Nanobody variants against a J domain-containing protein from Myxococcia

A tryptophan on a helix is the most distinctive residue of this site on the target, a J domain-containing protein from Myxococcia. A lysine and an arginine precede it, and a partly polar loop follows the helix. All structures and binding effects described here were computed, and none was measured.

Target sequence, possibly one domain of the protein: MTAESNEFVKRVAGWLQVLDHIDYYQLLQVDPRASLGQIREAYHRQSKLFHPDRYFHLADDKLKKAIYRISKRVTEAYVTLRDPRKRQFYDKQLVESERRLLRYTEQSEQQDKEEKKQQKAKTEKGRQLYQQGMQEMKRKNFVAAERTFKMAMAYEPDNELFKQLAEEAGRNIKTDYRIK

Starting nanobody: QVQLVESGGGLVQAGGSLRLSCAASGRTGRLLRMGWFRQAQGKEREFVATIVLPKGSTYYTNSVKGRFTISRDDATNTVYLQMNSLKPEDTAIYYCAASQFSPFLHENPDSKYDYWGQGTQVTVSS

Predicted starting complex, target first:
Amino acid sequence: MTAESNEFVKRVAGWLQVLDHIDYYQLLQVDPRASLGQIREAYHRQSKLFHPDRYFHLADDKLKKAIYRISKRVTEAYVTLRDPRKRQFYDKQLVESERRLLRYTEQSEQQDKEEKKQQKAKTEKGRQLYQQGMQEMKRKNFVAAERTFKMAMAYEPDNELFKQLAEEAGRNIKTDYRIK
Amino acid sequence: QVQLVESGGGLVQAGGSLRLSCAASGRTGRLLRMGWFRQAQGKEREFVATIVLPKGSTYYTNSVKGRFTISRDDATNTVYLQMNSLKPEDTAIYYCAASQFSPFLHENPDSKYDYWGQGTQVTVSS
């Protein structure tokens, strides 16, 4: 065994100590604002560090399992960050969870959609008006939807979603329906 | 950005004890490691101790093993260095340091630390 192999073992141990406590950008060692090209280069660099061909001769099963676990997480990071939709959700999840949720899963994205649906309004009346306005939007009754969302804004003046929905409804009003 | 503030330095007789504190503030959620370095008059800064924050693993330079203990308080983002059985050779300015990008090579003096405190003087008299 060489000094290079001993250094690799120390590197694996270091990454294992932190693997469940770092975000994907820390794992790839790139700035969170990195371009897709920079993320791809970082992925290749990190994947090469943990490539089995360099160390597959080692008989230590615990070490091999550790290397595979790190390598799998490196791939997970790349697959997530190379997809703009998943990356946008992941970045938002980091901020909103105060870094408690460090991994992307389809389940976590689905749970966030359900939670944000339930948090569309802070008051009972706001929730009722939100539901009513959304049904009116679905039925393409944009005049009614605009009025309903403006009423919701009165109950929750700081709710930016209601402002956006009222504006959207207003943009969808067809003048041919308004001419009598 | 992260700010590090050391405290607890001072003058102590040989054989005595001191406890240094390093409080981290700011955007501390990405910190992976904190540590202590020291610099004696006319010498280069040297590694003393480090703690890997997620797991609490600790590492020490040989000259302080058994005498110094690094620890942390997760609730306050504070790291401590308990220094026992102090010797005149421990006299130095002690610096707190923190890293968010270098989770391994904790025993390597080339390990990158992104943030540094101002230092606190420890003087051990004969």

Numbering is sequential along each chain, with no antibody scheme. In the starting model, the binder's CDR3 laid P103 and F104 against target W15, and held target Q26 and Q29 through backbone hydrogen bonds. Binder L32 and P54 rested on target V18, while binder R30 formed a salt bridge with target D23.

1. The first variant changed S to Y at position 102 and P to R at position 109, two CDR3 residues without steady target contact. Predicted binding was greatly improved, and this became the best design so far. Y102 only grazed target Q29, and R109 made no lasting contact. Elsewhere, binder F101 reached target V30, H106 reached target K10, and E107 gained a salt bridge with target R11. The loop may have settled differently, though neither mutation could be credited alone.

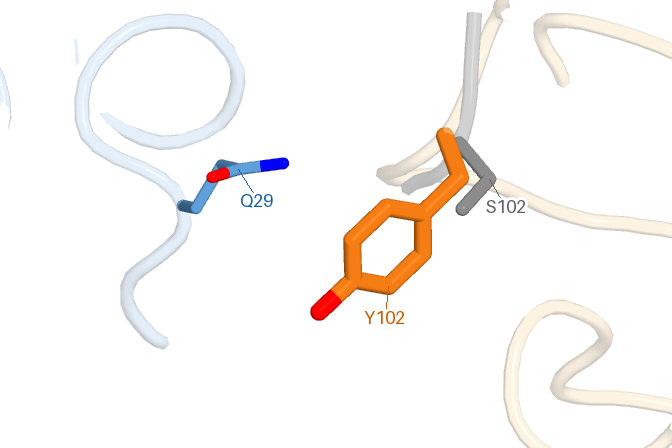
S to Y at position 102 near target Q29, with the old side chain gray, the new one orange and target residues blue. Only one of the repeated predictions is pictured each time, with dashes for its possible hydrogen bonds; the description keeps to bonds found in a majority of the models.

2. This variant combined F to L at position 101 with F to K at position 104. In CDR3, F101 had lain against target Q26, Q29 and V30, and F104 against target R11 and W15. The calculation strongly disfavored the pair. L101 lost the backbone hydrogen bond to target Q29, while K104 left W15 and put a positive charge beside R11. Poorer packing and repulsion probably both contributed.

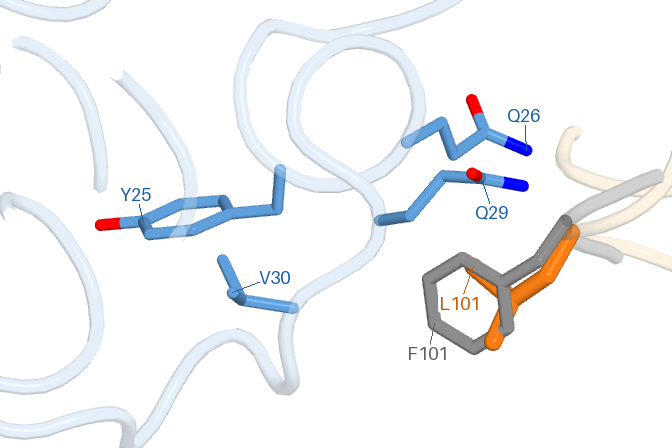
F to L at position 101, with target Y25, Q26, Q29 and V30.

3. V to I at position 52 came with F to M at position 101. V52, in CDR2, had brushed target Q17 and V18, and F101 had spanned target Q26, Q29 and V30. Predicted binding was improved, and both mutations were carried forward into the best design so far. The larger I52 packed against Q17, while M101 kept the backbone bond and packing at Q29. Better filling near Q17 was a plausible but unisolated cause.

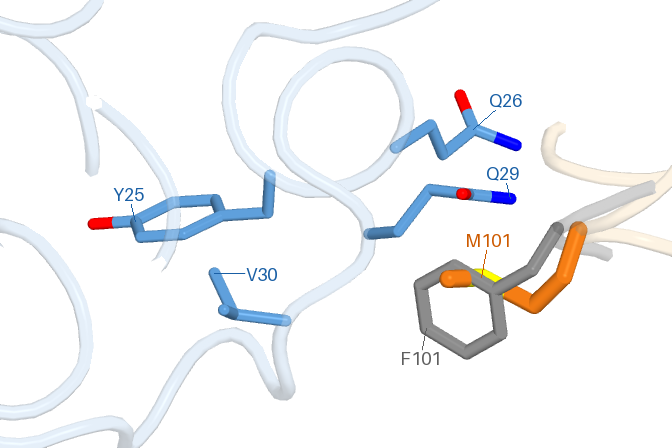
F to M at position 101, with target Y25, Q26, Q29 and V30.

4. Next came G to S at position 29, in CDR1, and M to F at position 101. The glycine had skimmed target R99, and the methionine had held target Q29. The combination was computed to be unfavorable. S29 made a backbone hydrogen bond to target R100, and F101 recovered its packing on target Q26 and V30. These added contacts did not explain the result.

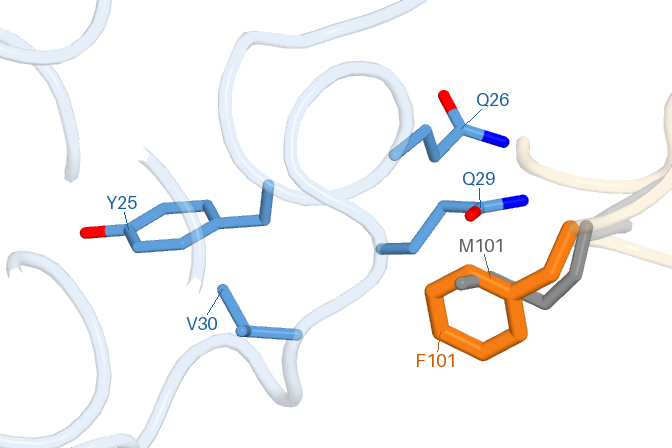
M to F at position 101, with target Y25, Q26, Q29 and V30.

5. M to F at position 101 was paired with N to D at position 108. M101 had been bonded to target Q29, whereas N108, also in CDR3, had no steady contact. Predicted binding was sharply reduced. Neither new residue held the target, and binder P103 and H106 lost target G14 and K10, respectively. Since phenylalanine had fitted at 101 before, the aspartate may have unsettled the loop.

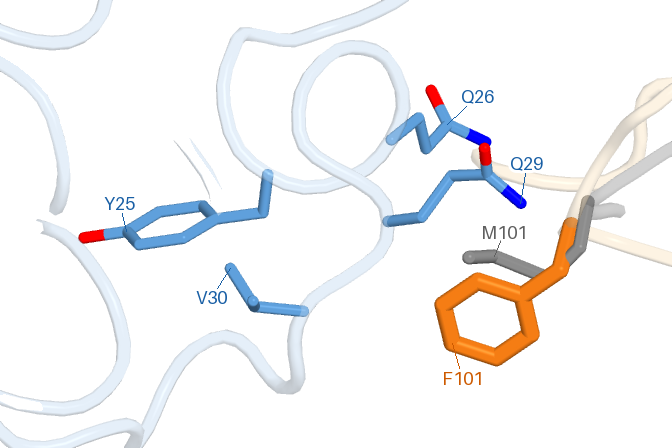
M to F at position 101, beside target Y25, Q26, Q29 and V30.

6. Here M to F at position 101 accompanied F to G at position 104, replacing the residues on target Q29 and on target R11 and W15. This was computed to be highly unfavorable. G104 made no steady contact and F101 scarcely reached Q29. Binder P54 and P103 both left target V18, which binder Y102 now met. Removing the ring probably deprived CDR3 of an anchor.

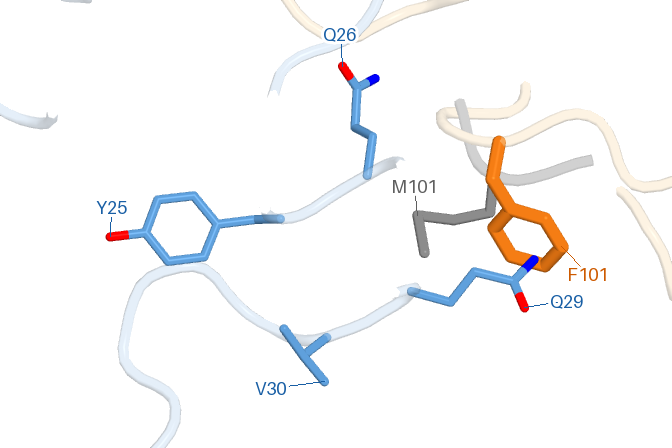
M to F at position 101, shown with target Y25, Q26, Q29 and V30.

7. Two CDR3 residues with no steady target contact were changed, N to D at position 108 and S to D at position 111. The variant was heavily disfavored by the calculation. Neither aspartate engaged the target, so direct contacts offered no explanation. As in variant 5, added negative charge may have altered the loop's preferred shape.

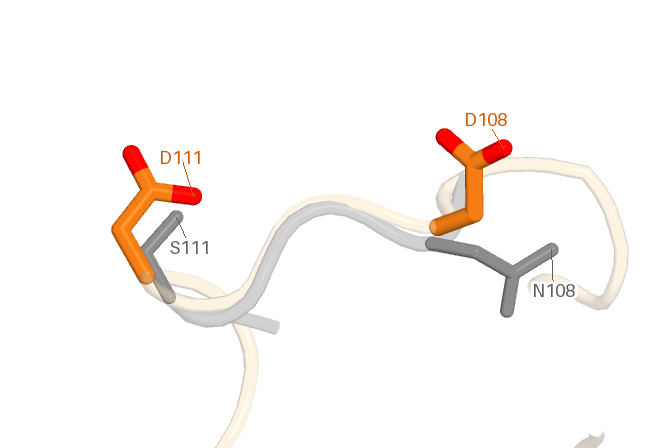
N to D at position 108 and S to D at position 111, with no target residue close enough to be drawn.

8. I to Q at position 52 and H to D at position 106 replaced side chains resting on target Q17 and K10, respectively. Predicted binding was reduced. Q52 touched target Q17 and V18, and D106 formed a salt bridge with K10. However, binder P54 lost V18 and binder P103 lost target G14 and W15. The new ion pair and some added packing elsewhere apparently did not repay those losses.

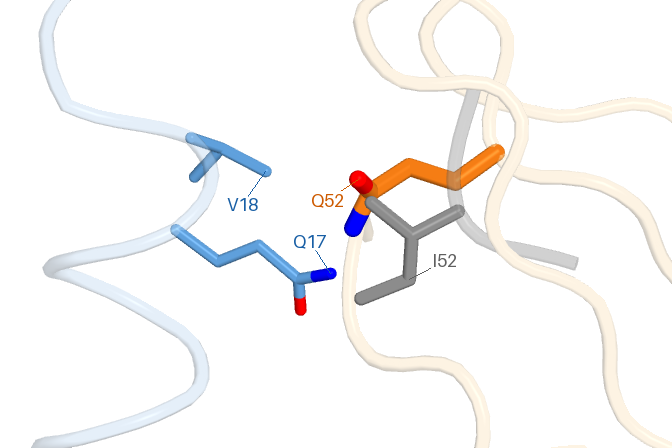
I to Q at position 52, with target Q17 and V18.

9. This variant made P to V at position 103 and F to N at position 104. The proline had sat on target G14, W15 and V18, and the phenylalanine on target R11 and W15. The calculation disfavored it. V103 had no steady contact, and N104 only brushed R11. Binder Y102 took over the proline's patch, but M101 lost its backbone bond to target Q29, suggesting a shifted loop that compensated only partly.

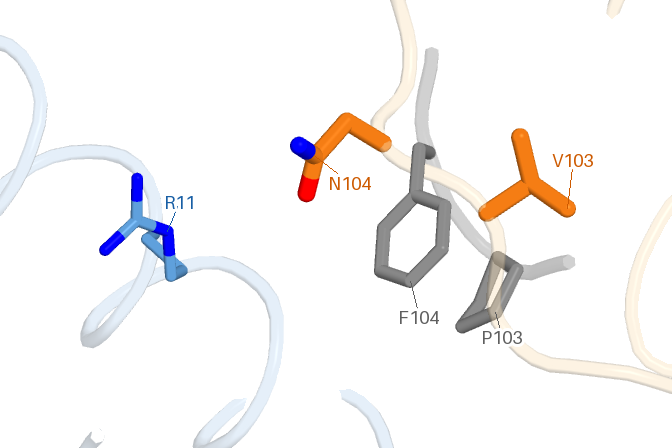
P to V at position 103 and F to N at position 104, with target R11 and the old binder laid onto the new pose.

10. I to F at position 52 was combined with L to I at position 105. I52 had packed against target Q17, which L105 of CDR3 had lightly touched. The change was computed to be unfavorable. F52 lay on target V18 and H21, and I105 made no steady contact. Binder K55 and S57 lost Q17, and binder P54 lost V18, so the bulky ring probably displaced its CDR2 neighbors.

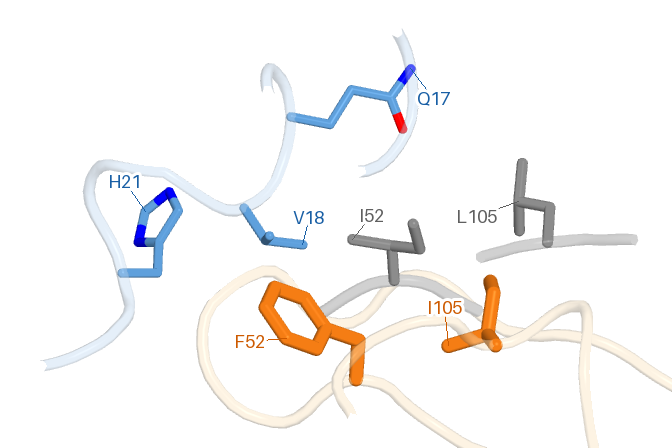
I to F at position 52 and L to I at position 105, with target Q17, V18 and H21.

11. Y to M at position 102 came with F to N at position 104. Y102 had grazed target Q29, while F104 had covered target R11 and W15. Predicted binding was greatly reduced. M102 spread over target W15, V18, I22 and Q26, and N104 touched R11 and hydrogen-bonded to target E7. Binder M101 lost its bond to Q29 and E107 its salt bridge to R11, so the new contacts seemingly came at the expense of the loop's earlier seating.

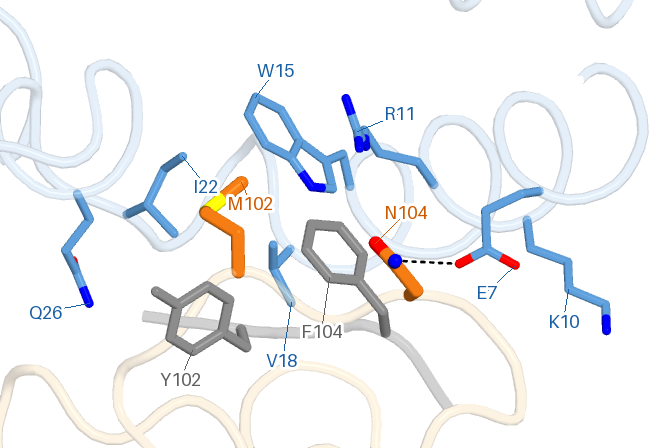
F to N at position 104 and Y to M at position 102, with target E7, K10, R11, W15, V18, I22 and Q26.

12. The mutations were P to Q at position 54, where CDR2 had met target V18 and H21, and F to Y at position 104, over target R11 and W15. The pair was disfavored by the calculation. Y104 kept both contacts and added a hydrogen bond to W15, while Q54 retained only H21. Lost nonpolar cover on V18 may have been the cost, although the tyrosine could not be cleared.

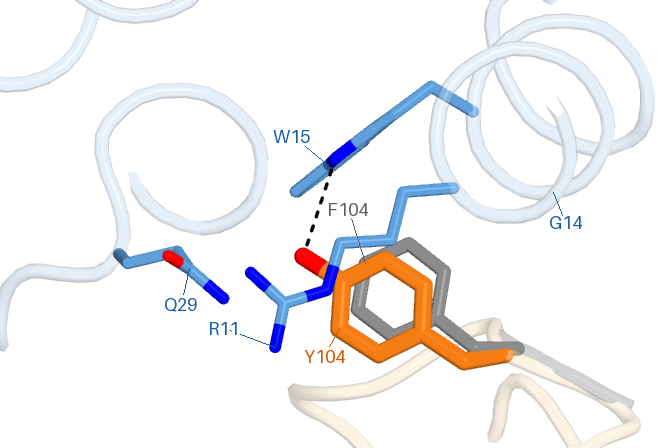
F to Y at position 104, with target R11, G14, W15 and Q29.

13. I to F at position 52 and F to G at position 104 replaced the residues on target Q17 and on target R11 and W15. Predicted binding was severely reduced. CDR2 rearranged as in variant 10, with F52 on target V18 and H21, and G104 held nothing. The steeper drop here suggested an additional cost from removing the ring at 104.

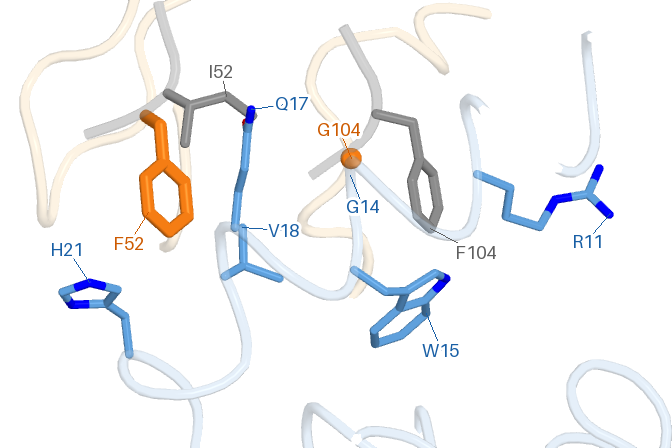
I to F at position 52 and F to G at position 104, with target R11, G14, W15, Q17, V18 and H21.

14. In CDR3, Q to R at position 100 joined F to L at position 104. Q100 had made a backbone hydrogen bond to target Q26, and F104 had lain on target R11 and W15. The result was computed to be very unfavorable. R100 preserved the bond, but L104 touched R11 and target G14 without reaching W15, and binder P54 and P103 lost packing. Leucine may have been a poor substitute for a flat ring.

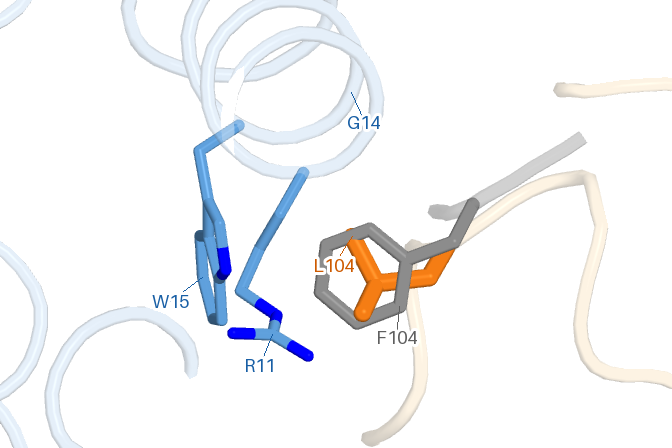
F to L at position 104, with target R11, G14 and W15.

15. R to Q at position 30 was tried with F to L at position 104. R30, in CDR1, had paired with target D23 and held target Q26, close to the like-charged target R99; F104 had covered target R11 and W15. The calculation strongly disfavored this variant. Q30 kept the backbone bond to Q26 and packed against R99, but the salt bridge was gone. L104 reached W15 this time, so touching the tryptophan was apparently not enough, though the lost ion pair may have shared the blame.

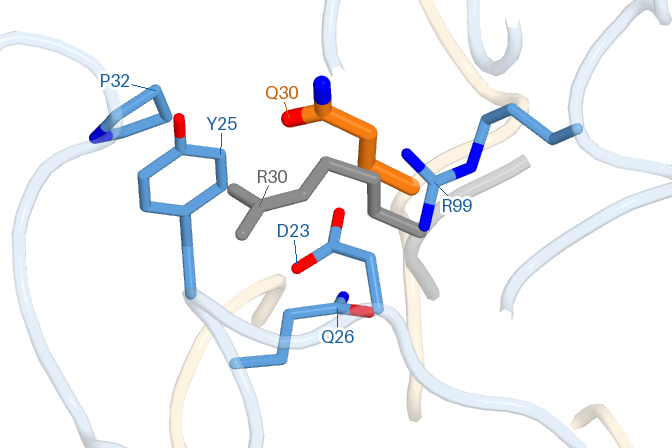
R to Q at position 30, with target D23, Y25, Q26, P32 and R99.

16. G to D at position 29 and H to Y at position 106 replaced a faint contact with target R99 and packing on target K10. Predicted binding was much reduced. D29 packed against R99 and made a backbone hydrogen bond to it, Y106 stayed on K10, and binder P103 lost target G14. The contacts explained little; together with variant 4, the result hinted that CDR1 needed glycine's backbone freedom.

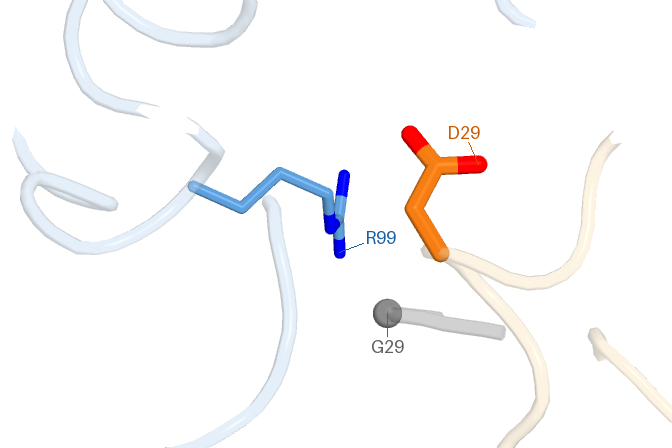
G to D at position 29, with target R99.

The best design overall was variant 3, carrying I52, M101, Y102 and R109. Its predicted binding was greatly improved over the start, with moderate confidence in the modelled interface.

Final nanobody: QVQLVESGGGLVQAGGSLRLSCAASGRTGRLLRMGWFRQAQGKEREFVATIILPKGSTYYTNSVKGRFTISRDDATNTVYLQMNSLKPEDTAIYYCAASQMYPFLHENRDSKYDYWGQGTQVTVSS

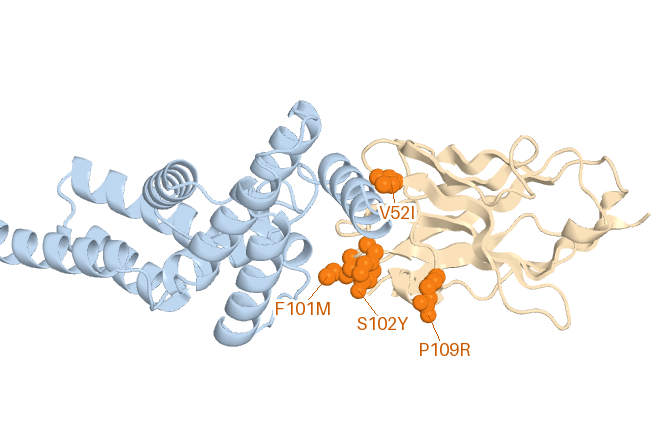
The final complex, with the target pale blue, the binder pale orange and side chains that differ from the start as orange spheres.

The predictions favored nonpolar cover along the target's helix: binder F104 on R11 and W15, P103 on G14, W15 and V18, and L32 and P54 on V18. Every variant replacing F104 was disfavored, although each carried a second mutation. At binder position 52, a medium aliphatic side chain suited target Q17, leaving binder K55 and S57 in place.

Around that core, the favored design had backbone hydrogen bonds from binder Q100 and M101 to target Q26 and Q29, and binder H106 on target K10. It paired a positive binder R30 with target D23 and a negative binder E107 with target R11. With the caveat that all mutations came in pairs, the predictions argued for keeping binder G29, Y102 and R109. They argued against a small, polar or positive residue at 104, a bulky ring at 52, aspartates at 108 and 111, and new polar bonds gained at the expense of packing on the helix.